The target is ferrous iron transport protein A, from bacteria: MLKTLSEAEIGKEYRVIELRGGLNFQRRITAMGLYMGAIVKIVRKAPFRGPLLVDINSSVVAVGRNIALKIFVEEV

The starting binder is a nanobody of 121 residues: QVQLQESGGGLVQPGGSLRLSCAASGRILSTDILSWFRQAPGKEREFVAVALGSGGSTFYADSVQGRFTVSRDDAKNTVYLQMNSLKPEDTAVYYCAIDRKTSGGYYVAYWGQGTQVTVSS

The site is a mostly nonpolar patch of target strands and loops. The nanobody's framework residues F37, R45 and W111 gather around the target's F48, and F37 also reaches its P47. The binder's F47 forms a backbone hydrogen bond with that same F48 and lies against the target's G50 and P51.

From CDR1, I33 meets the target's L53. In CDR2, L52 covers the target's L53, V60, V61 and A62, while F59 rests on its P51, A62 and G64. In CDR3, D99 forms a salt bridge with the target's R44, and Y107 touches its V43.

All the structures and binding outcomes here come from computation, and none has been measured. Numbering runs sequentially along each chain, with no antibody scheme. Every substitution is in the binder, and each candidate is built on the running best and compared with it.

We begin with D99P+A109L, which ranks far lower. Proline removes the charge that paired with the target's R44 and constrains the CDR3 backbone, while leucine adds bulk where A109 only grazed that arginine. The prediction cannot place this binder reliably, so there are no new contacts to read.

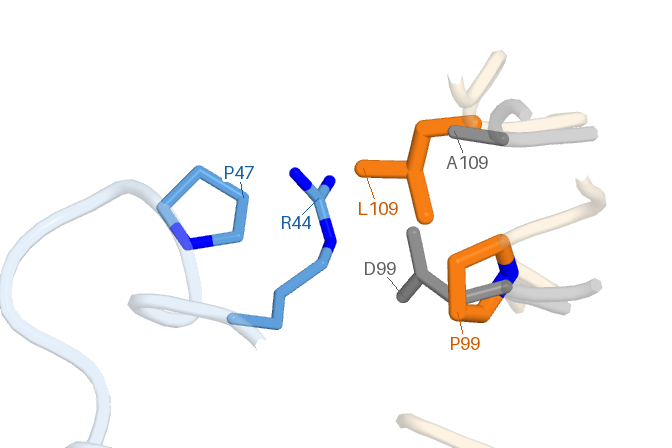
D99P+A109L is laid onto the earlier pose near the target's R44 and P47, with old side chains gray, new ones orange and target residues blue. In every panel, a dashed line is a polar contact in that particular model; the text counts only contacts that most of the models share.

L52F+D99N also comes out far behind in the prediction, without a dependable pose. Phenylalanine puts a rigid ring where leucine fitted against the target's L53 and V60 to A62. Asparagine keeps roughly the shape of aspartate but cannot form a salt bridge. Either change could be responsible.

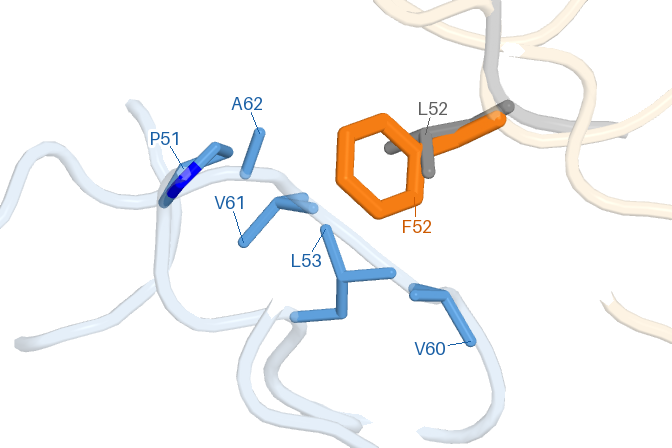
L52F is laid onto the earlier pose beside the target's P51, L53, V60, V61 and A62.

F59Y+D99Y ranks far lower, and its placement is uncertain. The first substitution only adds a hydroxyl to the ring over the target's P51, A62 and G64. The second replaces the acidic partner of the target's R44 with a large neutral ring, the more drastic change chemically.

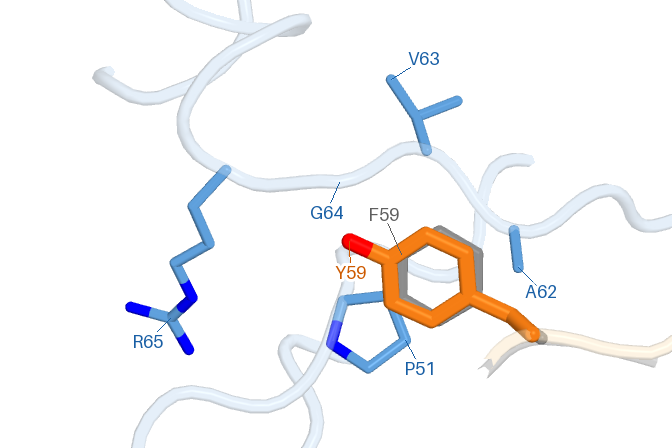
F59Y is shown with the target's P51, A62, V63, G64 and R65.

With V50L+D99N, the prediction again puts the candidate far behind and settles on no pose. Leucine lengthens a CDR2 side chain that only brushed the target's P51. Every candidate so far has given up D99, which casts suspicion on that loss and tells us little about the accompanying substitutions.

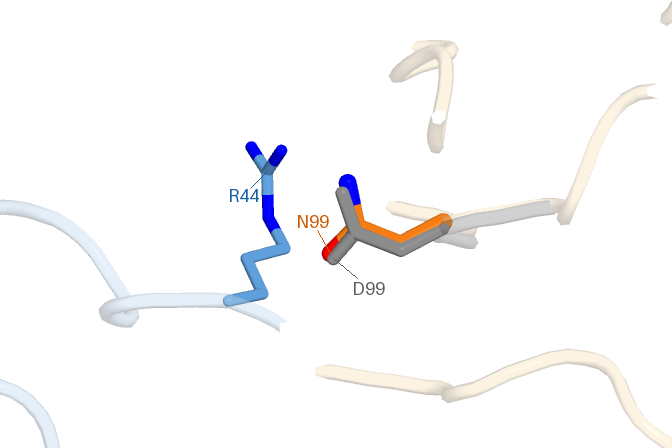
D99N is shown next to the target's R44.

L52F+D99K ranks far lower too, with no trustworthy binding geometry. The bulky ring returns to the patch around the target's V60, and lysine now brings a positive charge toward its R44. An attraction may have become a repulsion.

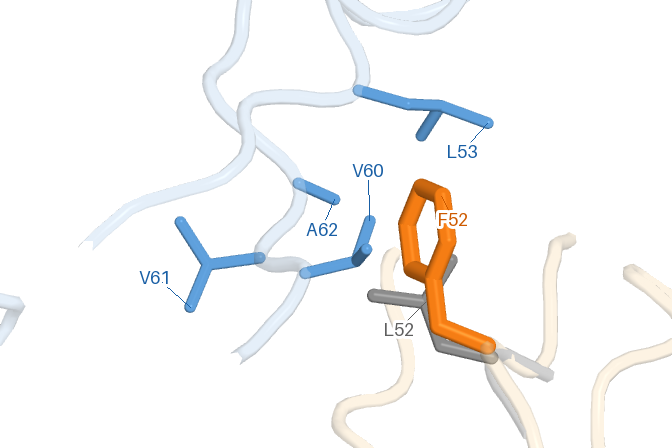
L52F is overlaid on the earlier pose with the target's L53, V60, V61 and A62.

L52I+F59Y ranks higher and becomes the running best. Isoleucine keeps the contacts with the target's V60, V61 and A62, though it lets go of L53 in this model. Tyrosine covers the target's P51, A62 and G64 just as phenylalanine did. The contacts do not explain the gain, and we cannot credit either substitution alone. We do learn that Y59 can be accommodated when D99 is present.

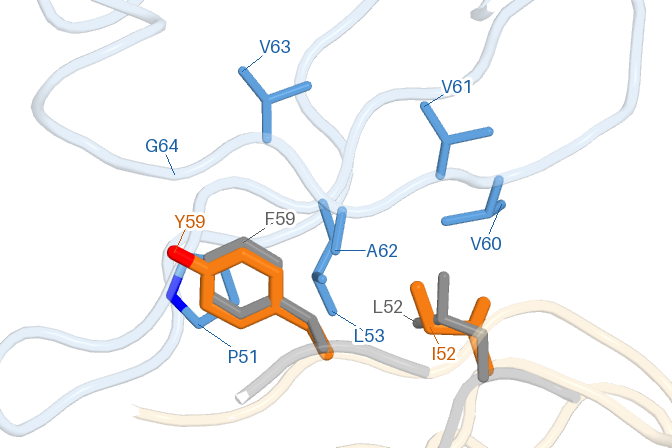
L52I+F59Y is shown against the target's P51, L53 and V60 through G64.

On this new background, I33L+Y59D comes out far behind in the prediction, with no reliable pose. Leucine shifts the branch point of the side chain touching the target's L53. Aspartate replaces a broad ring with a small charged group, plausibly a poor match for the nonpolar surface of the target's P51 and A62.

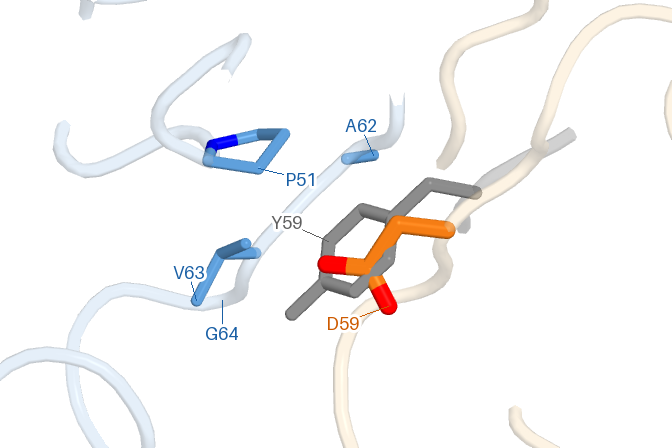
Y59D is shown beside the target's P51, A62, V63 and G64.

I52K+Y107F ranks far lower and cannot be placed with confidence. Phenylalanine merely removes a hydroxyl from the ring that met the target's V43. Lysine brings a charge to the target's V60, V61 and A62, whose side chains cannot compensate for it. That seems the likelier problem, although the pair does not prove it.

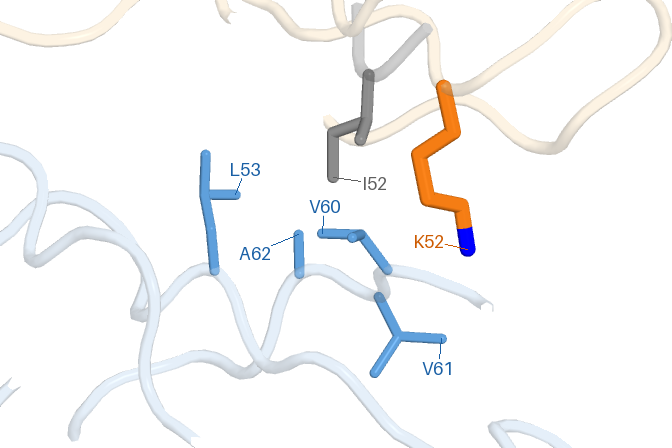
I52K is shown with the target's L53, V60, V61 and A62.

For S57K+D99A, the ranking is far lower and the pose unresolved. S57 in CDR2 sat at the fringe of the target's V60 to A62, and lysine is much longer and charged. Alanine, meanwhile, abolishes the salt bridge to the target's R44.

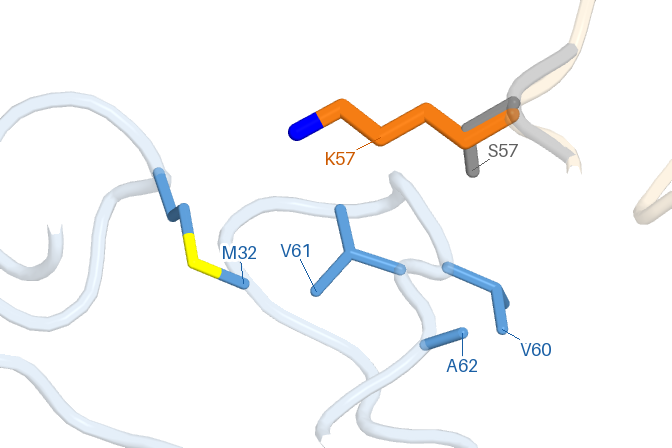
S57K is laid onto the earlier pose near the target's M32, V60, V61 and A62.

D99W, on its own, ranks lower. Here we do have a pose: the salt bridge is gone, and tryptophan lies against the target's R44, A46 and P47. Its broad ring may recover some of the loss through packing, but apparently not enough to replace the charge pair.

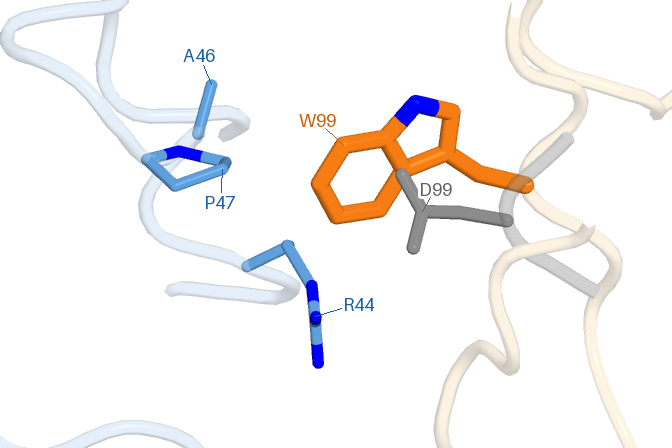
D99W is shown with the target's R44, A46 and P47.

D99N+Y107R falls far behind in the prediction, which finds no convincing pose. Asparagine neutralizes the partner of the target's R44, and arginine replaces the ring on its V43. Together they make CDR3 more positive near a positive target residue, which could be unfavorable.

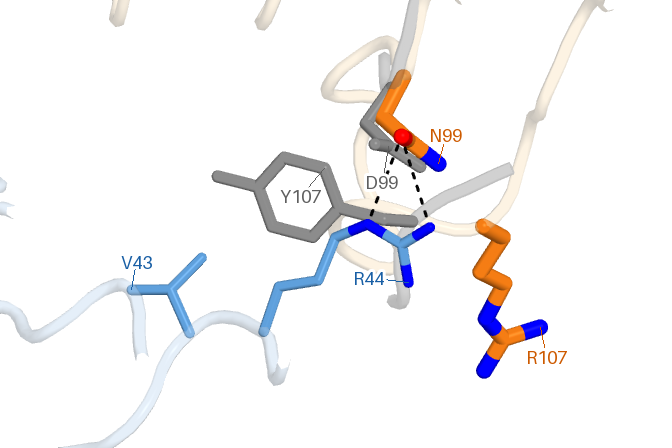
D99N+Y107R is shown beside the target's V43 and R44.

I33F+D99L ranks far lower, again without a reliable placement. Phenylalanine may crowd the target's L53, where isoleucine fitted. Leucine is close to aspartate in size but offers the target's R44 neither a charge nor a side-chain hydrogen bond.

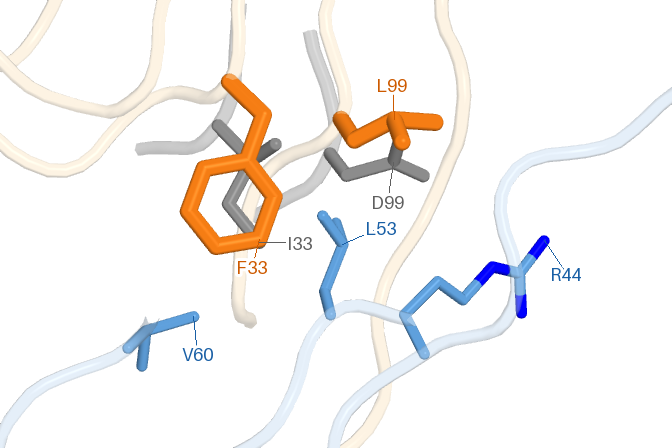
I33F+D99L is shown with the target's R44, L53 and V60.

I52M+Y59D comes out far behind in the prediction, and its pose is uncertain. Methionine is still nonpolar, though more flexible than the isoleucine on the target's V60 to A62. Aspartate once more takes the ring off the target's P51, A62 and G64. Both candidates carrying Y59D fare badly, which suggests that the ring matters.

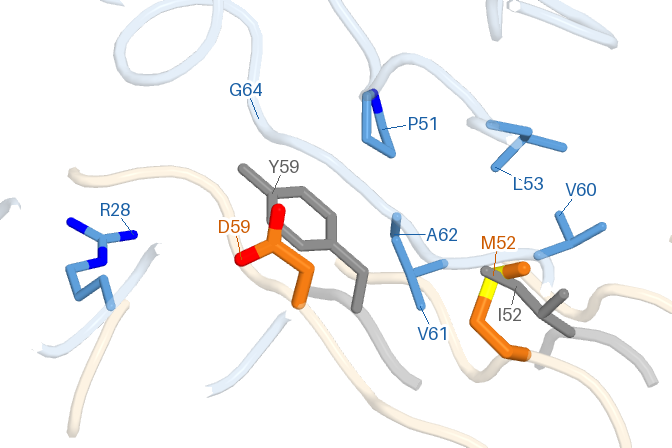
I52M+Y59D is shown with the target's R28, P51, L53, V60, V61, A62 and G64.

V50L alone ranks higher and joins the running best. Valine hardly reached the target's P51, whereas leucine settles against both P51 and L53. The extra carbon probably fills a nonpolar gap. This same substitution ranked far lower alongside D99N, on an earlier background, so a useful change can be hidden by its companion.

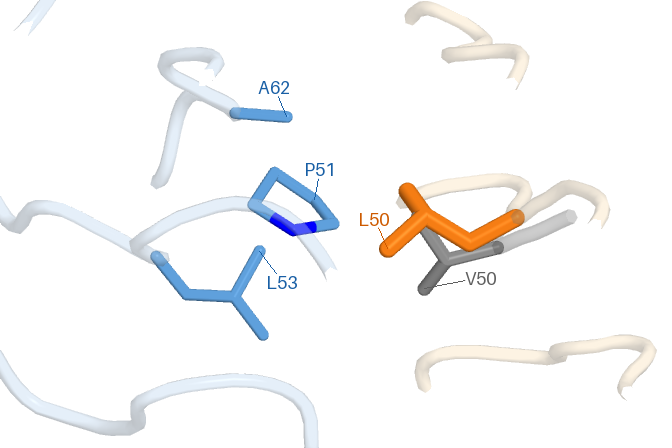
V50L is shown with the target's P51, L53 and A62.

Next, I52V+D99N ranks far lower, with no pose we can trust. Valine shortens the side chain on the target's V60 to A62, and asparagine removes the salt bridge to its R44. With that bridge gone, we cannot judge valine separately.

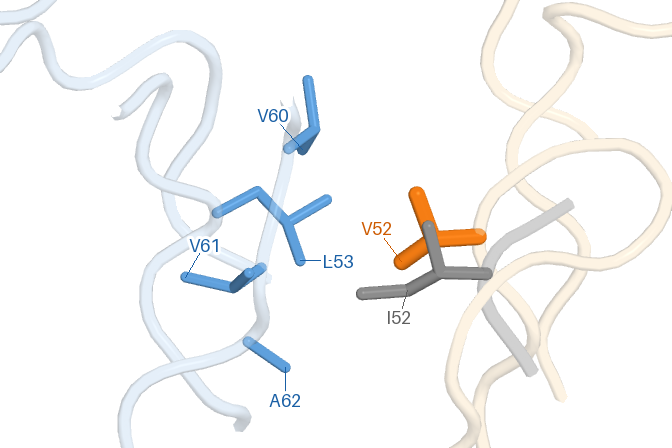
I52V is shown beside the target's L53, V60, V61 and A62.

S103G+G105L comes out ahead in the prediction, and both substitutions enter the running best. Neither CDR3 position had a consistent target contact, and G103 still has none. L105, however, reaches the target's I10, G11 and V43. Its neighbor, the binder's Y106, now lies against the target's V43 and R44 and makes a backbone hydrogen bond with V43.

The loop thus engages a new stretch of surface. Leucine may anchor it while glycine lets it bend, but the two are never tested apart.

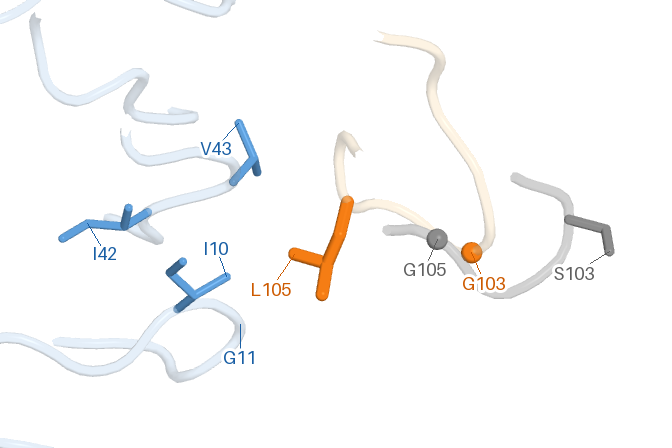
S103G+G105L is shown with the old binder laid onto the new pose, near the target's I10, G11, I42 and V43.

Y59F+L105E ranks lower. Phenylalanine keeps tyrosine's contacts with the target's P51, A62 and G64. Glutamate still touches the target's I10 but loses G11 and V43. A charged side chain probably suits that nonpolar spot less well than leucine, although the missing hydroxyl at position 59 could also contribute.

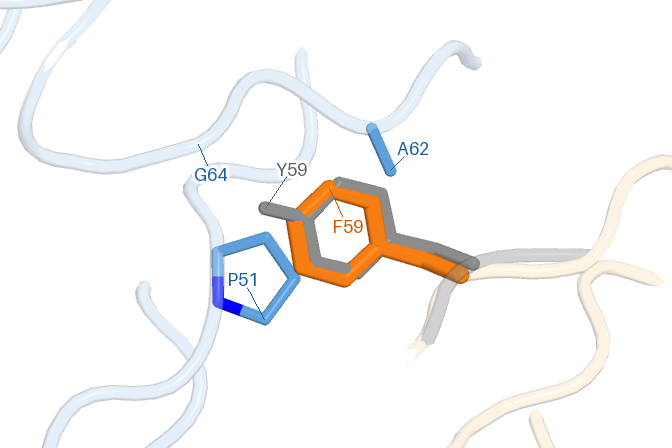
Y59F is shown with the target's P51, A62 and G64.

S57T+D99Q lands far behind in the prediction, and the binder adopts a different pose. Q99 has no lasting target contact, while T57 touches the target's R44, where serine had no regular partner. That new contact probably reflects the repositioned binder more than any merit of threonine.

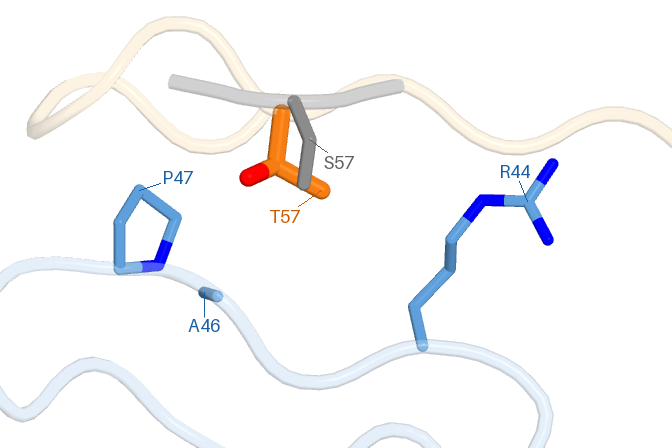
S57T is shown with the old binder laid onto the new pose, near the target's R44, A46 and P47.

D99Q by itself ranks far lower as well. Glutamine only skims the target's R44, A46, P47 and L53, and the salt bridge is absent. The binder's V108 gains a contact with the target's P47, but L50 loses the target's L53 and L105 loses its G11. So this one substitution is enough for a large drop, and the bridge may help hold the rest of the interface in place.

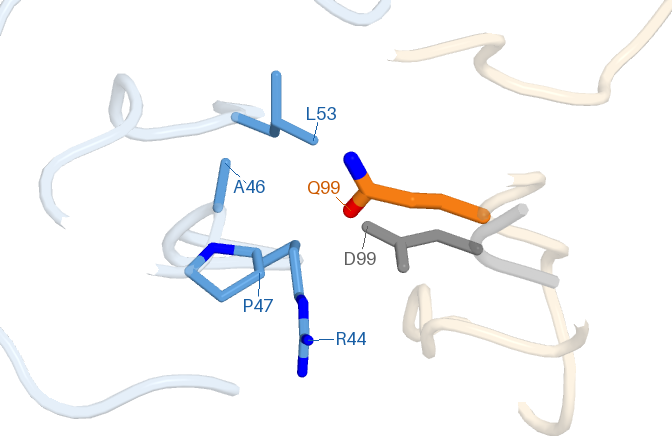
D99Q is shown with the target's R44, A46, P47 and L53.

The best design overall carries V50L+L52I+F59Y+S103G+G105L. It ranks far higher than the start, and its interface is predicted with confidence: QVQLQESGGGLVQPGGSLRLSCAASGRILSTDILSWFRQAPGKEREFVALAIGSGGSTYYADSVQGRFTVSRDDAKNTVYLQMNSLKPEDTAVYYCAIDRKTGGLYYVAYWGQGTQVTVSS

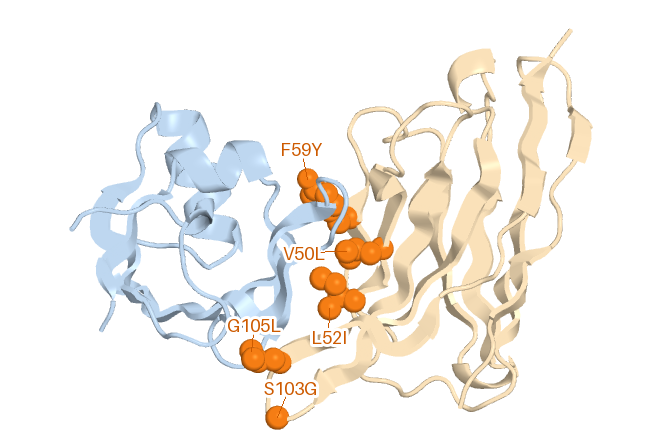
The final complex has the target in pale blue and the binder in pale orange, with side chains that differ from the start as orange spheres.

What does this target want from a binder? The predictions favor, most consistently, aspartate at binder position 99, paired with the target's R44. Every replacement tried ranks lower, whether alone or in a pair, though glutamate is untested.

Around that charge pair, they favor well-fitted nonpolar side chains. L50 meets the target's P51 and L53. I52 covers its V60 to A62 and, in the final model, L53 too, where the binder's I33 also rests. Position 59 appears to need an aromatic ring over the target's P51, A62 and G64, with tyrosine in the best design.

In CDR3, the favored arrangement combines G103 with L105 on the target's I10, G11 and V43, and Y106 hydrogen bonded to the backbone of V43. The binder's F37, R45, F47 and W111 surround the target's F48 in both the starting and final designs, but their importance is never tested.

Above all, the predictions argue against losing D99. More tentatively, since the evidence comes from paired substitutions, they argue against charges at binder positions 52, 59 and 105, where the target presents a largely nonpolar surface.